# A nanobody against a LysR-type helix-turn-helix protein

The surface this nanobody covers is mostly one helix of its target, an HTH LysR-type domain-containing protein from an unclassified Paraburkholderia. Charged side chains alternate along that helix with small and hydrophobic ones.

Target sequence: MNFKHLYYFWMAARTGGMIHAGQRIHITPQTLSGQIKVLEARLGCQLFERAGRNVQLTEAGRLAAGYAEEIFLLGEELEGALKRYANASTDEGMRAR

Starting nanobody: EVQLVESGGGLVQPGGSLRLSCAASGSISSINAMAWYRQAPGKGRELVAGIGRLGTTKYADSVKGRFTISRDNAKNTLYLQMNSLRPEDTAVYYCAFSRGTILTGDSIDYWGQGTLVTVSS

Predicted starting complex, target first:
Amino acid sequence: MNFKHLYYFWMAARTGGMIHAGQRIHITPQTLSGQIKVLEARLGCQLFERAGRNVQLTEAGRLAAGYAEEIFLLGEELEGALKRYANASTDEGMRAR
Amino acid sequence: EVQLVESGGGLVQPGGSLRLSCAASGSISSINAMAWYRQAPGKGRELVAGIGRLGTTKYADSVKGRFTISRDNAKNTLYLQMNSLRPEDTAVYYCAFSRGTILTGDSIDYWGQGTLVTVSS
């Protein structure tokens, strides 16, 4: 599974659509939609479905969004934790914490 | 009909502790995320803490290190341990369950009625 595709899916799910997600990550809605379709093809199920002129999550999409949320929240936690090491002195025991 | 019921709120002095609980009054399947939101008078509802099915947590910056979220998946029960309470923590606290994510109010499938927490001398 491509985690870049999963990240694009998560951004679309979190922001409520391709336009808002594309604005946040600085890619076109068409490119974003194409990347999500690659993910869907690999997984063998649709994560979004049409709801009139808009899109909404399928049941599989809601499940995938929940897992993606936890994956990328852990990623954010890791980045935060590593910032302390990027600023560490040679005496790590003396760091404020 | 499924209802979420919060308990454990009340009046507490600054520096005190409270433990909130939230239980479902019916059978809920497929819950991925559980969260606590709060709303102070005249303000919007804000995320306090969330916890995913796999135990991943997220906290608002204002409560990190003071509040601990936990869940019991077997009982569909959500908890919030609130330590070192401050007057700015005064709010109505809402339990929220989602079959998806917890990052927006639009993704929440079930809301509780709210429980009032008042922190004052």

Residues are numbered sequentially along each chain, not by an antibody scheme. The structures and all effects on binding described here come from computation, not experiment.

At the start, the binder's CDR1 meets target Arg62 and Gly66. CDR2 hydrogen-bonds to target Glu70 and rests against Tyr67, Leu73 and Leu74. CDR3 lies over target Ala65 and Glu69, and its Asp109 forms a salt bridge with target Arg62. Each variant makes one edit to the incumbent, the best design so far, and is compared with it.

## Ser98Glu

Binder Ser98, in CDR3, only grazes target Arg62. Replacing it with glutamate decreases predicted affinity, so serine stays.

The variant has no reliable modelled pose. An acid near an arginine looks attractive, but a longer, charged side chain may not fit at the base of this loop.

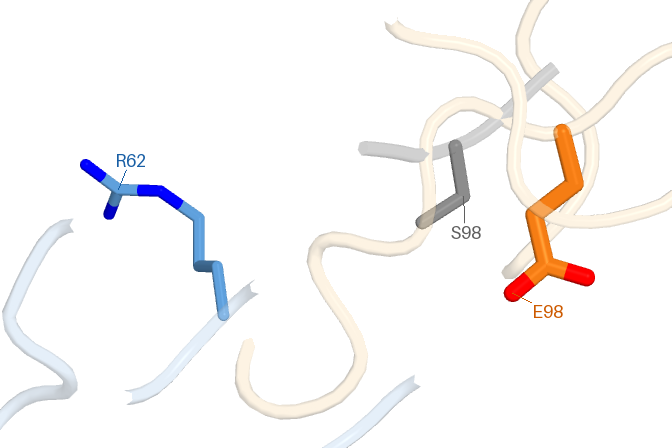
Ser98Glu beside target Arg62, with the old side chain in gray, the new one in orange and target residues in blue. Each close-up shows one of several predicted models, with close polar atoms joined by dashes; the text counts only contacts that most of the models share.

## Ile28Thr

Ile28, in the binder's CDR1, has no consistent contact with the target. A threonine here leaves predicted affinity essentially unchanged, and the incumbent stands.

Threonine makes no lasting contact either, which probably explains why exchanging a hydrophobic side chain for a polar one matters so little.

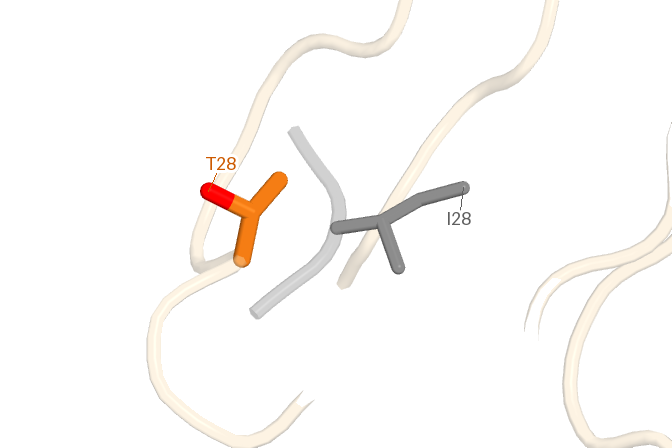
Ile28Thr, with no target residue near enough to be drawn.

## Gly52Tyr

Binder Gly52, in CDR2, brushes target Glu70. Installing a tyrosine is predicted to be harmless but no help, and it is not adopted.

The tyrosine hydrogen-bonds to target Glu69 and lies against Glu69, Glu70 and Leu73. Binder Thr101 also gains a hydrogen bond to Glu69 but loses its packing there and on Ala65. The gains and losses may cancel.

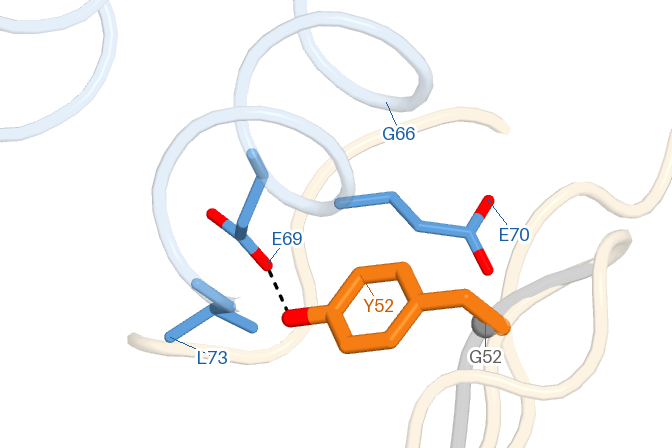
Gly52Tyr with target Gly66, Glu69, Glu70 and Leu73.

## Gly52Val

The same binder glycine, at the edge of target Glu70, now becomes valine. This edit is computed to be unfavorable, and glycine remains.

No convincing pose emerges. Size alone cannot be the reason, since the larger tyrosine is tolerated. Perhaps any side chain disturbs the loop here, and tyrosine makes up for it with contacts of its own.

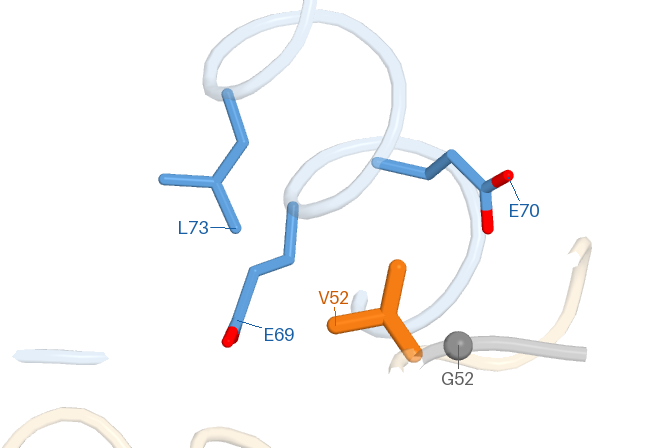
Gly52Val with target Glu69, Glu70 and Leu73.

## Thr104Asp

Thr104, in the binder's CDR3, makes only glancing contact with target Arg14. With aspartate in its place, predicted affinity increases greatly, and this variant becomes the incumbent.

Asp104 packs against Arg14 and forms salt bridges with both Arg14 and Arg24 of the target. Binder Thr101 now rests on Arg14 too. The carboxylate likely supplies the countercharge that a neutral hydroxyl could not, anchoring CDR3 to a basic patch beside the central helix.

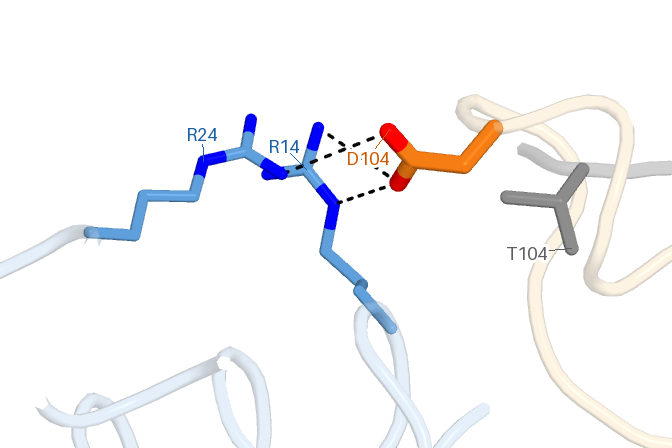
Thr104Asp with target Arg14 and Arg24.

## Asp104Ser

The binder's new Asp104, paired with target Arg14 and Arg24, is exchanged for serine. The edit is predicted to impair binding severely, so aspartate is kept.

Serine merely skims Arg14. The salt bridges vanish, as does the contact between binder Thr101 and Arg14, although binder Leu103 gains a backbone hydrogen bond to target Glu69. Serine and threonine both fall short, suggesting that the patch needs charge and not just polarity.

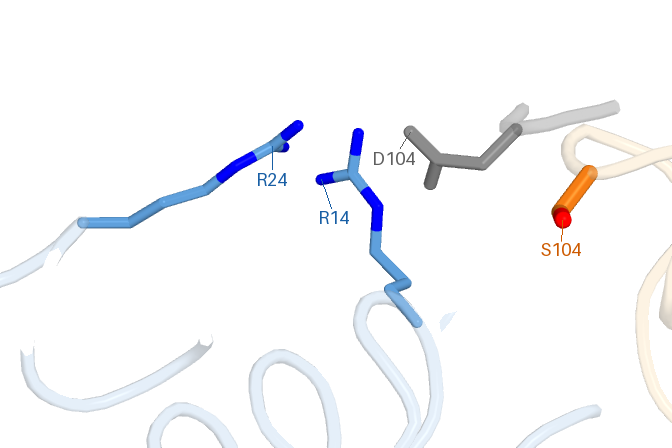
Asp104Ser with target Arg14 and Arg24.

## Ser107Arg

Further along CDR3, binder Ser107 has no stable contact with the target. Changing it to arginine is predicted to improve binding, and the edit is carried forward.

Arg107 packs against target Arg14. Although both are positive, arginines can stack through their flat guanidinium groups, and binder Asp104 may soften the repulsion. The benefit plausibly comes from reaching a surface that serine cannot.

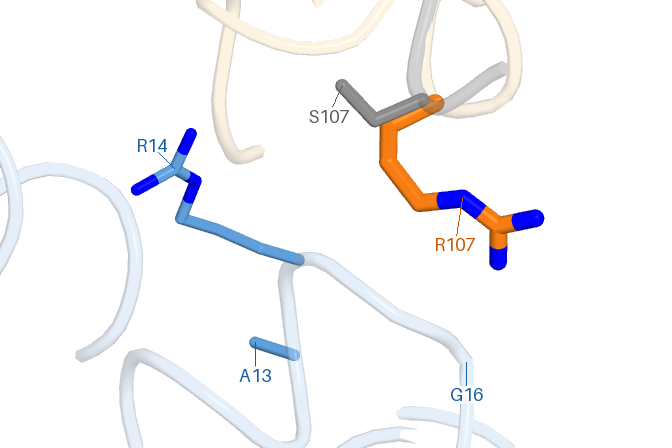
Ser107Arg with target Ala13, Arg14 and Gly16.

## Gly100Gln

Binder Gly100, in CDR3, lightly touches target Arg62 and Gly66. Glutamine at this position is computed to be highly unfavorable and is dropped.

It hydrogen-bonds to the backbone of target Ala13 and contacts Leu57, while binder Thr101 gains a hydrogen bond to Glu69. However, Thr101 leaves Arg14, and binder Lys58 loses both its packing on target Leu73 and a salt bridge with Glu76 present in the incumbent. Making room for the side chain seems to shift the binder, at a cost felt as far away as CDR2.

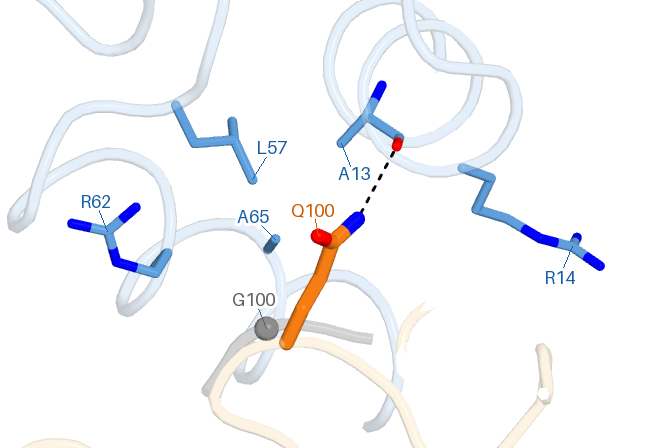
Gly100Gln with target Ala13, Arg14, Leu57, Arg62 and Ala65.

## Leu54Met

Leu54, in the binder's CDR2, lies against target Tyr67 and Glu70 and hydrogen-bonds to Glu70 through its backbone. Methionine makes no appreciable difference to predicted affinity, so leucine is retained.

All these contacts persist. The backbone bond needs no particular side chain, and either hydrophobic residue appears able to cover the tyrosine.

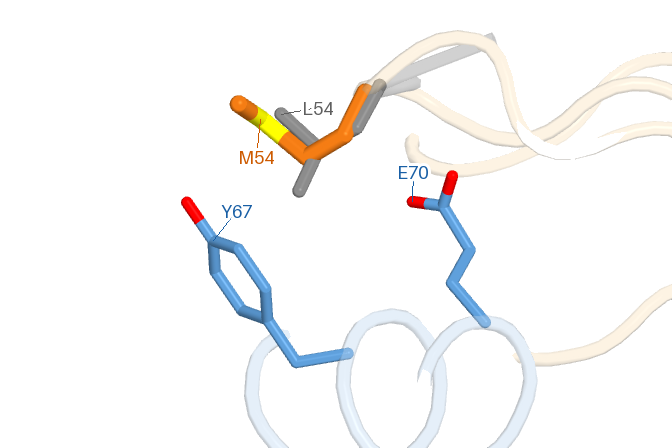
Leu54Met with target Tyr67 and Glu70.

## Asp104Ser alongside Arg107

Serine again replaces binder Asp104, now in an incumbent carrying Arg107, where the aspartate packs and forms a salt bridge with target Arg14. Predicted affinity decreases sharply, and Asp104 stays.

Ser104 holds no steady contact. Binder Thr101 comes off Arg14, and binder Lys58 parts from target Leu73 and Glu76. Arg107 apparently cannot substitute for the acid, which may help position the whole nanobody.

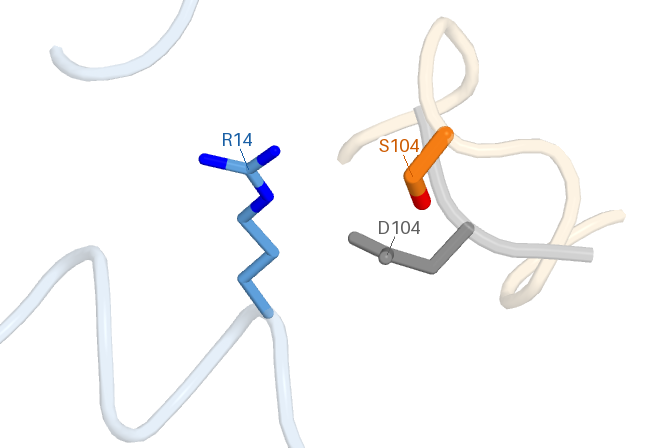
Asp104Ser in the Arg107 background, with target Arg14.

## Ile102Ala

Binder Ile102, in CDR3, makes a backbone hydrogen bond to target Glu69. Trimming it to alanine is predicted to be very harmful, and isoleucine is kept.

The variant cannot be placed on the target with confidence. Alanine could make the same backbone bond, so the contacts do not explain the loss. The isoleucine side chain may support the loop's shape.

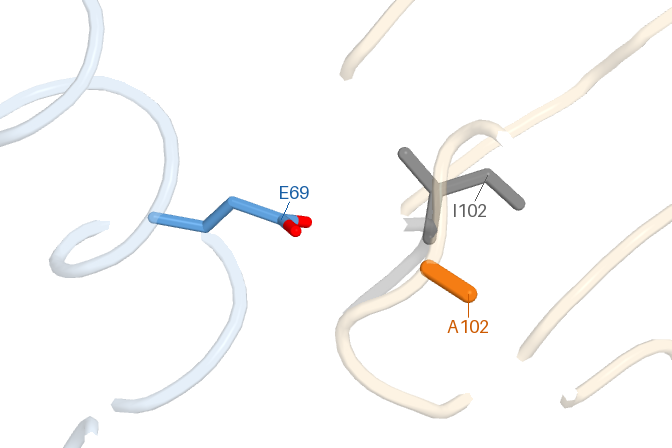
Ile102Ala with target Glu69.

## Asn32Gln

In CDR1, binder Asn32 hydrogen-bonds to the backbone of target Arg62 and sits against Gly66. Lengthening it to glutamine increases predicted affinity, making this variant the incumbent.

Gln32 gives up the hydrogen bond, keeps the Gly66 contact and adds packing on target Leu63. A salt bridge between binder Arg99 and target Glu59 also disappears. The extra methylene may fit the helix surface well enough to outweigh those polar interactions, which compete with water.

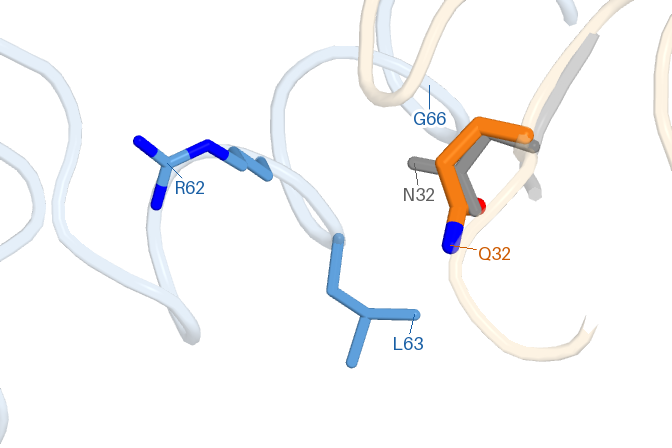
Asn32Gln with target Arg62, Leu63 and Gly66.

## Leu103Pro

In the incumbent, binder Leu103 of CDR3 nestles against target Trp10, Arg14 and Glu69. A proline here is predicted to impair binding greatly and is rejected.

Proline retains only a faint touch on Arg14. Binder Thr101 and Arg107 lose that arginine, and binder Lys58 loses its salt bridge to Glu76, though binder Arg99 pairs with Glu59 again. The ring probably both removes leucine's fit and bends the loop away from its partners.

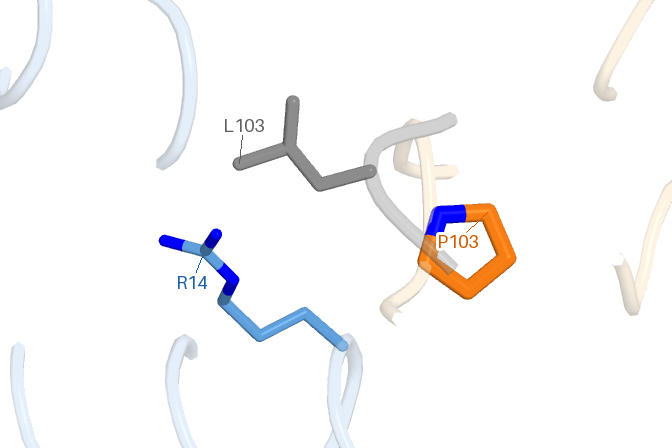
Leu103Pro with target Arg14, the old binder superimposed on the new pose.

## Arg107Gly

Binder Arg107, which leans on target Arg14, is cut back to glycine. The change is computed to be unfavorable, so arginine remains.

Like the original serine, glycine makes no sustained contact. This supports the inference that position 107 contributes by reaching Arg14.

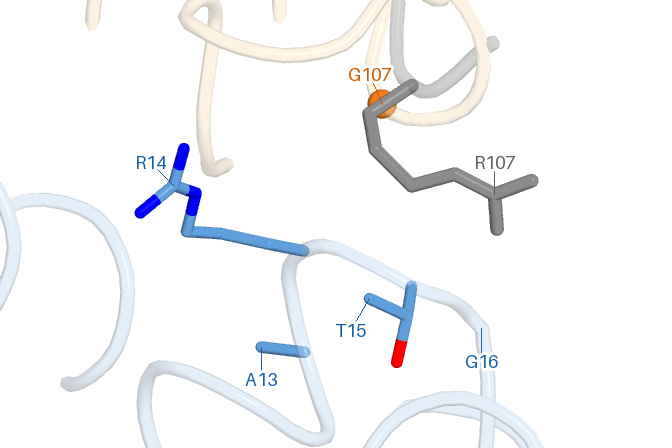
Arg107Gly with target Ala13, Arg14, Thr15 and Gly16.

## Leu103Ile

Binder Leu103, against target Trp10, Arg14 and Glu69, is swapped for its isomer isoleucine. Predicted affinity decreases steeply, and leucine is kept.

Isoleucine touches the same residues and adds target Leu73, so the contacts do not account for the result. Branching next to the backbone may strain the loop. Together with proline, it suggests that leucine's particular shape matters beyond hydrophobicity.

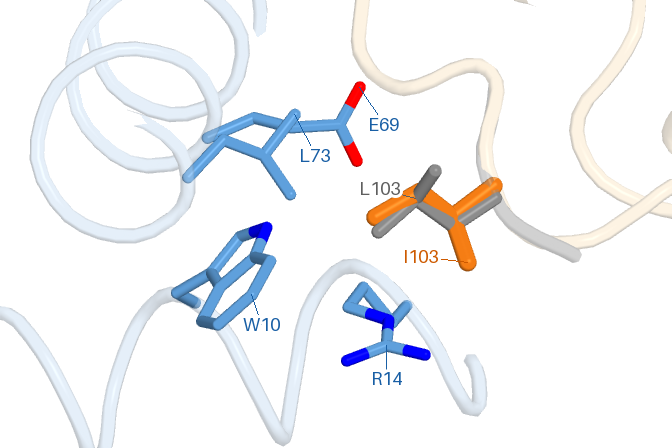
Leu103Ile with target Trp10, Arg14, Glu69 and Leu73.

## Gly52Ile

Binder Gly52, still just touching target Glu70, is changed to isoleucine. This is computed to be strongly unfavorable, and the incumbent is unchanged.

As with valine, there is no dependable pose. A branched hydrophobic side chain may disturb CDR2 without offering the nearby glutamates a polar partner.

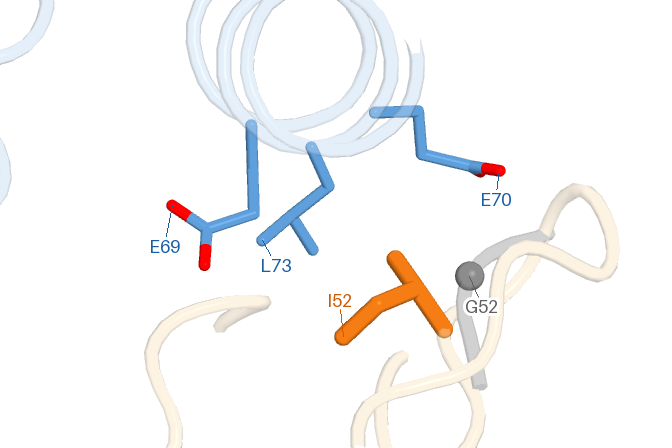
Gly52Ile with target Glu69, Glu70 and Leu73.

## Gly52Ser

A small polar residue, serine, takes the place of binder Gly52 beside target Glu70. The edit is predicted to be very harmful, so glycine stays.

Again the pose is uncertain, leaving no contacts to interpret. Even a small side chain may unsettle this spot, with only tyrosine, among those tried, reaching far enough to compensate. Tyrosine was tested on the starting design, however, so the comparison is imperfect.

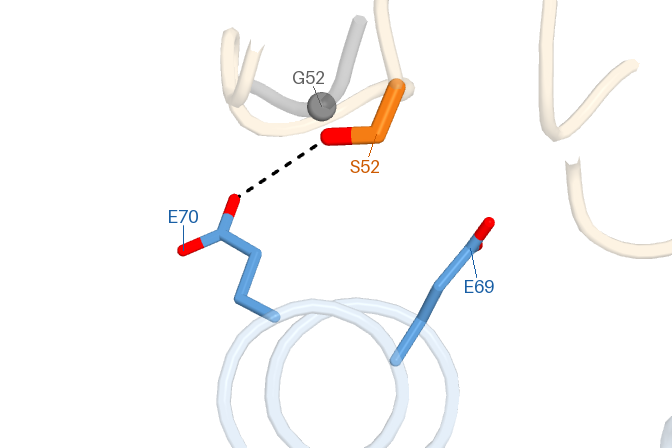
Gly52Ser with target Glu69 and Glu70.

## The resulting design

The best design carries Asn32Gln, Thr104Asp and Ser107Arg. Its predicted affinity is much higher than that of the start, and its interface is modelled with confidence.

Final nanobody: EVQLVESGGGLVQPGGSLRLSCAASGSISSIQAMAWYRQAPGKGRELVAGIGRLGTTKYADSVKGRFTISRDNAKNTLYLQMNSLRPEDTAVYYCAFSRGTILDGDRIDYWGQGTLVTVSS

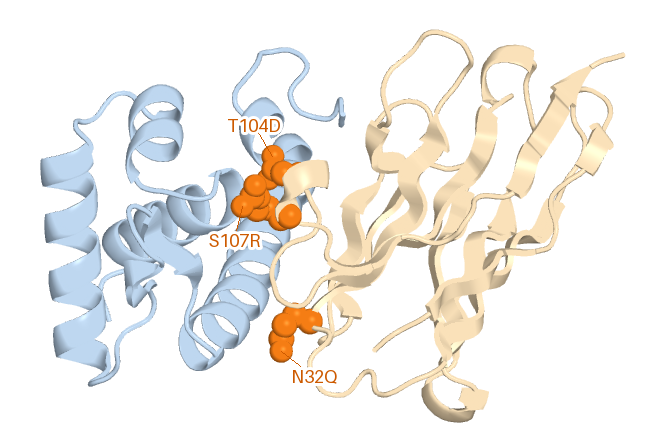
The final complex, with the target in pale blue, the binder in pale orange and side chains that differ from the start as orange spheres.

## What this target wants from a binder

The predictions favor a CDR3 gathered around target Arg14. Binder position 104 wants a negative charge, with aspartate bridging Arg14 and Arg24. Position 107 benefits from arginine's reach, and position 103 prefers leucine against target Trp10, Arg14 and Glu69. Binder Thr101 packs on Arg14, Ala65 and Glu69, while Ile102 bonds to Glu69 through its backbone and appears to need its bulk.

Along the central helix, the models favor glutamine at binder position 32, over target Leu63 and Gly66. The backbone of binder residues 53 to 56 and the Thr56 side chain hold target Glu70, and binder Lys58 meets Leu73 and Glu76. Position 54 accepts leucine or methionine against target Tyr67, and position 28, off the interface, tolerates threonine.

In the binder, the predictions argue against neutralizing Asp104, shrinking Ile102 or Arg107, putting proline or isoleucine at 103, and placing glutamate at 98. They favor keeping Gly100 over glutamine, and Gly52 over valine, isoleucine or serine. New contacts alone are a poor guide here, since they can come at the expense of the existing fit.